# Reshaping a minibinder against GMP synthase

The target was the ATP-PPase domain of glutamine-hydrolyzing GMP synthase from Petrotoga mobilis: WTLMDFVENKIKEIKDTIGDKKAIIALSGGVDSSVAAVLTHRAIGNNLKAIFVNHGFLRMNEVEEVESTFRDYMGLNLTTVDAQERFLSKLKGVTDPEQKRKIIGEEFIRVFEQEAKKEEGCEYLIQGTIYSDVIESAKSGKKTFKIKSHHNVGGLPEDIDLKIVEPLKELFKDEVRSVGEILGLPREILYR

The starting design was a 63-residue minibinder: DEEEAERILRILAIRFAVFRTFMNENDPAFASMTAEEQARFFLSVQGVDPDNDDLVDGLLNYR

This is the structural model for those sequences.
């Protein structure tokens, strides 16, 4: 098979899986999420909502680059969330790199969940998982939980019931970049 | 109960997917972790025991 055949077949597969339902993706600024977003957009159009979070640590002009590339040029249904003050306030006085990492990751989840709540009828989460990620999977097929001593999970609204779709899981990184070229993504995104 | 455990796994798996995507693109130290290490770190962020091996396996294999 060729990568062009992969793109055509994957678009059909995504459309068959999602149908007329809505999906959401966190656009992280990386190649994997970008290619996954554009590929899925080819399949379901504006039923894909892409969320890009400005947390305040972006490169100069990165918001403008993302919006001009993905919203204006590629036609994605993109929302950019200005979360700079949220992240800044949570990091005030924090010097430990691991604690910063925890705070940043947790706040990103909260921002994404708030945006996902706005998408009525959204049933799918698109993830830019690639083949190298898949082969690192755990062995077990069992789902036995010992979570009762840690019931403080925090509330994800129960009305967000997302099924995960991984359109790139068969691809190595160089193949993801080649698919991005087929889809018309600029080199600045693909080779960052 | 089993239904509650599945609901909790679903919530955490969705959060982990979003967390992992974001962190891999924005934190080289996180990106260099193994998938298992990433899952354990995520659980600690959520206030869940990172040594719960069954939950780690559940997160890594959730579909």
């Amino acid at each position: 098979w060729t990568l062009m055949d992969f793109v055509e077949n994957k678009i059909k597969e995504i459309k068959d899986t999602i149908g007329d339902k809505k999906a959401i993706i966190a656009l992280s600024g990386g190649v994997d999420s970008s290619v996954a977003a554009v590929l899925t957009h080819r399949a379901i159009g504006n039923n894909l909502k892409a969320i890009f979070v400005n947390h305040g640590f972006l490169r100069m002009n990165e918001v403008e680059e993302v919006e001009s590339t993905f919203r204006d040029y590629m036609g994605l249904n993109l929302t950019t969330v200005d979360a700079q003050e949220r992240f800044l306030s949570k990091l005030k006085g924090v010097t430990d790199p691991e604690q910063k990492r925890k705070i940043i990751g947790e706040e990103f989840i909260r921002v994404f969940e708030q945006e996902a709540k706005k998408e009525e009828g959204c049933e799918y989460l698109i993830q830019g998982t690639i083949y190298s990620d898949v082969i690192e999977s755990a062995k077990s097929g069992k789902k036995t939980f010992k979570i009762k001593s840690h019931h403080n999970v925090g509330g994800l609204p129960e009305d967000i019931d997302l099924k995960i779709v991984e359109p790139l899981k068969e691809l190595f990184k160089d193949e993801v970049r080649s698919v991005g070229e087929i889809l018309g993504l600029p080199r600045e995104i693909l080779y960052r | 109960d089993e239904e509650e455990a599945e609901r909790i796994l679903r919530i955490l798996a969705i959060r982990f997917a979003v967390f992992r995507t974001f962190m891999n693109e924005n934190d080289p130290a996180f990106a260099s972790m193994t998938a298992e290490e990433q899952a354990r770190f995520f659980l600690s962020v959520q206030g869940v025991d990172p040594d719960n091996d069954d939950l780690v396996d559940g997160l890594l294999n959730y579909r």

At the site, binder helix 1 lay against a largely hydrophobic surface that included target F108, I109, F112 and L125. Helix 3 met target R101, K102 and E136, while the following loop and helix 4 ran along the target loop around F145. All structures and outcomes here came from computation, and none from experiment. Each mutant was built on the current lead, the best design up to that point, and compared with it.

## Helix 1 and the target helix

The first swap, F19S, was predicted to impair binding. Binder F19 had rested against target G105 and I109, whereas serine reached only I109. A small polar side chain probably left this nonpolar patch poorly covered.

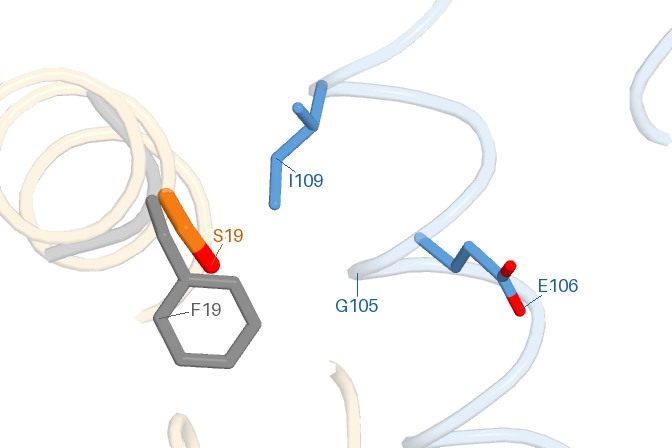
F19S beside target G105, E106 and I109, with the old side chain in gray, the new one in orange and target residues in blue. Each close-up shows one of several predicted models, with close polar atoms joined by dashes; some don't hold up in repeat predictions, and the text doesn't count them.

## The rim of the interface

V48Q was predicted to be neutral. Valine in the binder loop had leaned on target H150, while glutamine only grazed that residue and target K148, N152 and V153. The starting design remained the current lead.

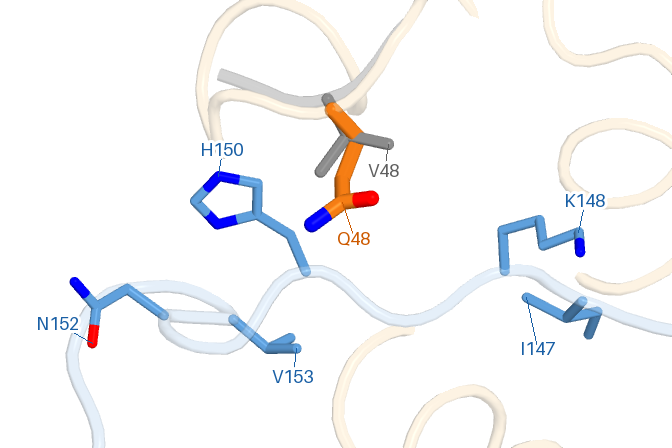
V48Q with target K148, H150, N152 and V153.

For N61T, the model saw no real change in binding. The asparagine on helix 4 had skimmed target S137, A138 and S140. Threonine settled against A138, but that small contact apparently added little.

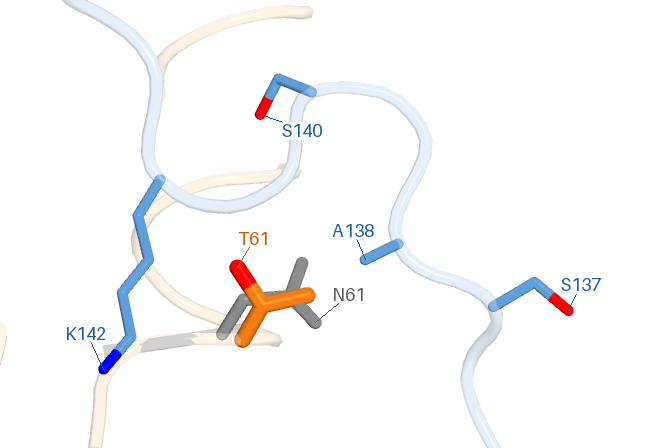
N61T near target S137, A138 and S140.

E36R was predicted to be slightly beneficial, and this mutant became the current lead. Neither side chain at this helix 3 position held a steady contact with the target, so local contacts did not explain the gain. Elsewhere, a salt bridge appeared between binder D54 and target K142.

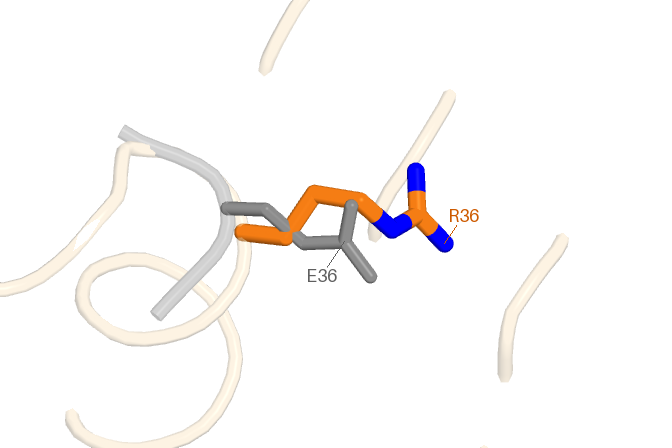
E36R, with no target residue near enough to be drawn.

S44D/V48D left predicted binding about the same and was not kept. On helix 3, D44 formed a salt bridge with target K102, which serine had only brushed. Binder D48 exchanged valine's contact, now with target V153, for a hydrogen bond to target H151. The binder also shifted, and its I8 and I11 lost hydrophobic contacts, possibly offsetting the polar gains.

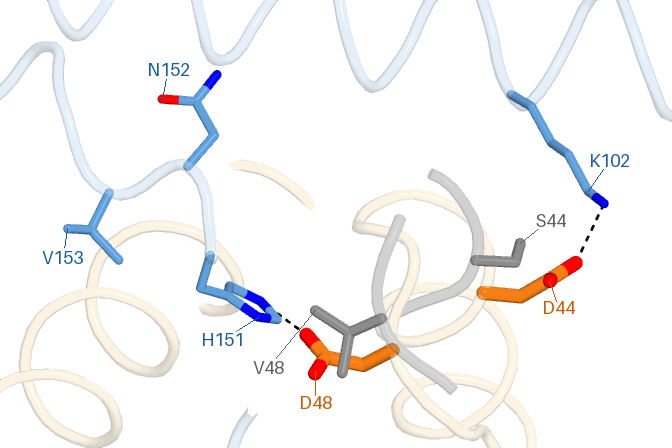
S44D/V48D with target K102, H151, N152 and V153.

## Along helix 1

F22D was predicted to be strongly deleterious. The binder's phenylalanine had nestled among target S28, H55, I104 and F108. Aspartate hydrogen-bonded to H55 and still touched F108, but lost the other packing. Burying a charge in place of an aromatic ring likely cost far more than a hydrogen bond could repay.

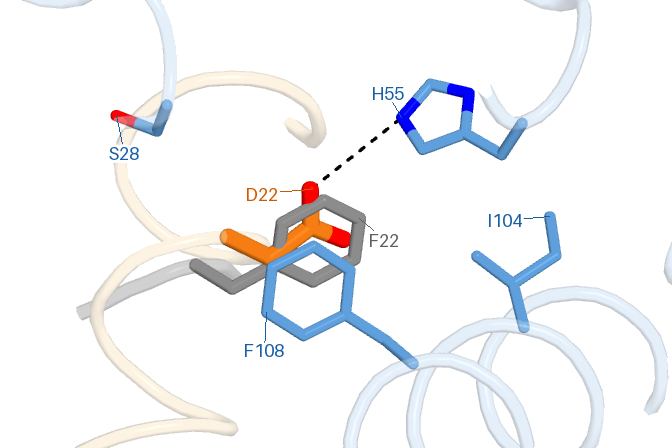
F22D among target S28, H55, I104 and F108.

By the model, the A5E mutant was about as likely to bind as the current lead. Both side chains lay against target F145, suggesting that the start of helix 1 had room for a longer, charged residue.

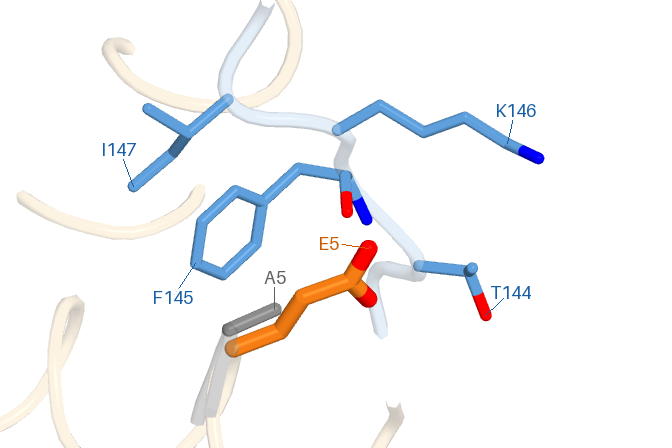
A5E beside target T144, F145, K146 and I147.

L9V/T21Y was predicted to impair binding severely. Binder V9 kept leucine's contact with target F145 and added I147. At position 21, threonine's hydrogen bond to target Q127 gave way to tyrosine packing and hydrogen bonds at target A26, S28 and S33, while binder A17 also lost Q127. The bulky ring may have disturbed the seating of the helix despite its new contacts, although neither swap was tested alone.

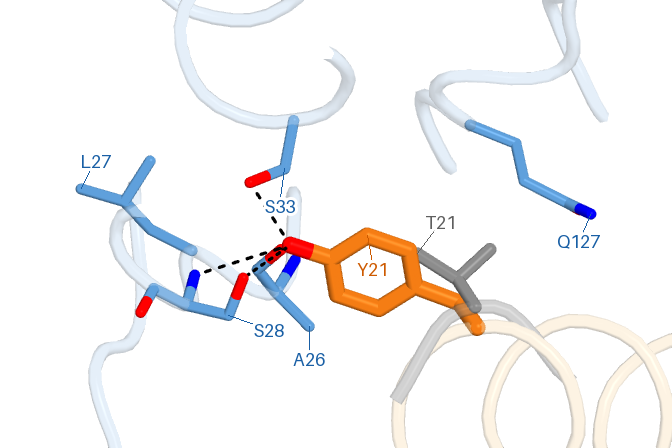
T21Y with target A26, S28, S33 and Q127.

## The flanking helices

N61L came out neutral in the prediction. Leucine reached target K143, where asparagine had only hovered near target residues 137 to 140. As with threonine, closer contact with this loop brought no evident benefit.

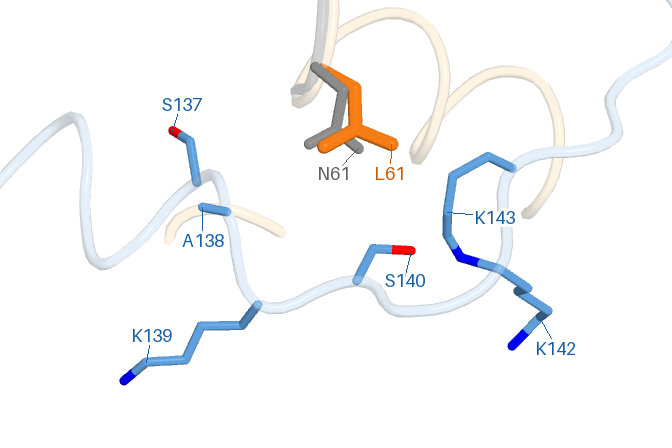
N61L near target S137, K139, S140 and K143.

The F30W mutant was less likely to bind, according to the model. Both rings, on helix 2, made only glancing contact with target R101, which left the result unexplained locally. Binder L9, I11 and I14 lost contacts, so the larger ring may have acted indirectly.

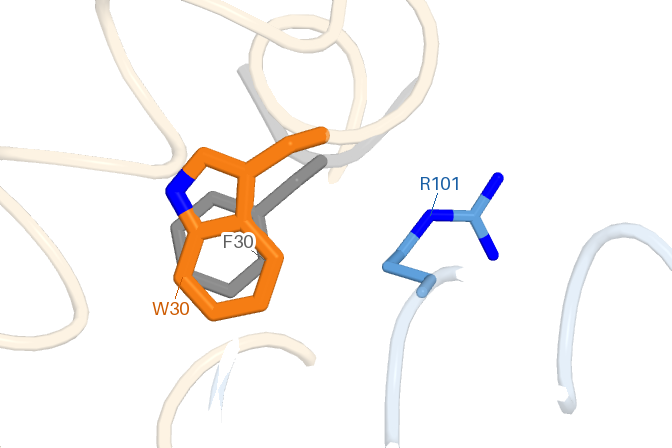
F30W next to target R101.

A35I was predicted to improve binding and joined E36R in the current lead. Alanine on helix 3 had touched target E136, and isoleucine extended that packing to S137. A backbone hydrogen bond to E136 also appeared, but alanine made it in other models, so the larger side chain's reach seemed the likelier explanation.

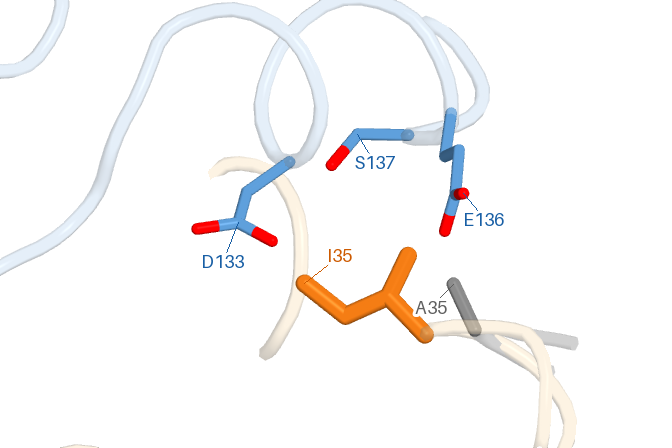
A35I with target D133, E136 and S137.

V48Q/N61R made no appreciable difference to predicted binding. Binder Q48 left target V153 and hydrogen-bonded to the backbone of K148. Binder R61 replaced asparagine's packing against target K139 with hydrogen bonds to the backbone of K139 and G141. Such bonds at the rim compete with water, which may have limited their value.

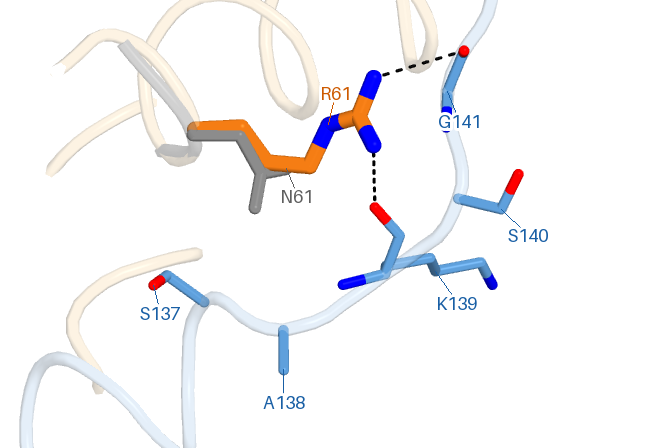
N61R beside target K139, S140 and G141.

S44D/N61R was also predicted to be neutral, leaving the current lead unchanged. Binder D44 again paired with target K102, but sat near the like charge of target E98, perhaps cancelling the attraction. This time binder R61 bonded to the backbone of target A138 and lay against K139 and S140.

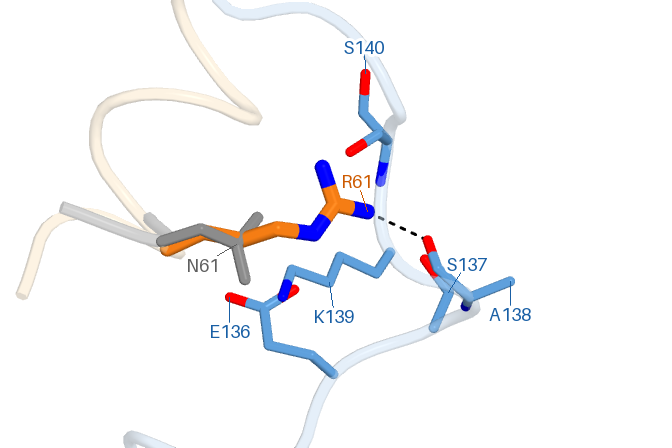
N61R with target A138, K139 and S140.

## Helix 1 together with the rim

E25A/I35A was predicted to be deleterious. Binder A25 still touched target S28, as glutamate had, while A35 kept target E136 but lost S137. The binder shifted, and its R20 lost a salt bridge to target D133. Undoing the earlier isoleucine swap plausibly contributed, but the share due to E25A could not be separated.

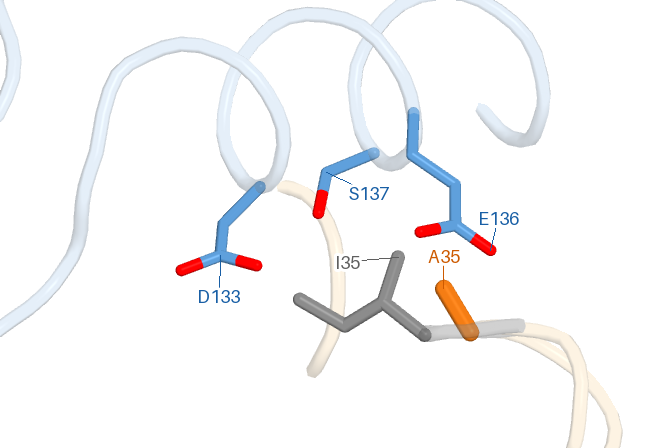
I35A near target D133, E136 and S137.

F19M/V48Q was more likely to bind, by the model, and became the current lead. Methionine covered target G105 and I109 as phenylalanine had, with a more flexible hydrophobic chain. Binder Q48 traded target V153 for packing against I147 and K148 and a hydrogen bond to the K148 backbone. The earlier neutral mutants containing V48Q hinted that methionine or the combination mattered, but F19M was never tried alone.

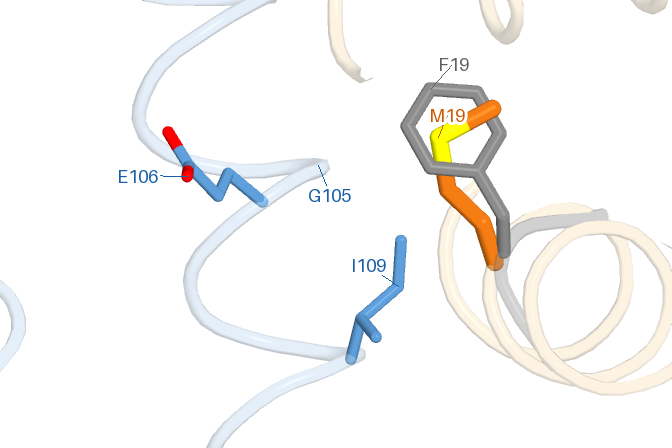
F19M beside target G105, E106 and I109.

## The whole interface

The best design overall carried F19M/I35/R36/Q48 from the swaps F19M/A35I/E36R/V48Q: DEEEAERILRILAIRFAVMRTFMNENDPAFASMTIREQARFFLSVQGQDPDNDDLVDGLLNYR

By the model, it was far more likely to bind than the starting design, and its interface was predicted with confidence.

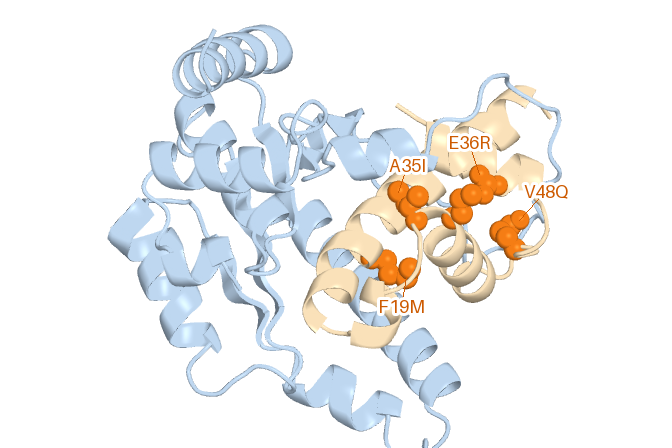
The final complex, with the target in pale blue, the binder in pale orange and side chains that differ from the start as orange spheres.

The predictions favored a binder whose helix 1 carried the interface through a hydrophobic face. That meant an aromatic F22 against target F108 and F112, a sizeable nonpolar residue at position 19 over target G105 and I109, and binder V18 and M23 alongside. Salt bridges from binder R10, R15 and D27 to target D161, E113 and R101, respectively, bordered this face, though no swap tested them.

Away from helix 1, the predictions preferred isoleucine to alanine at binder position 35, slightly preferred arginine at 36, and accommodated glutamine at 48. Binder positions 5, 44 and 61 accepted the swaps tried without evident gain. The changes to avoid, by the model, were a small polar residue at 19, a negative charge at 22, tryptophan at 30 and, less certainly, a bulky ring at 21.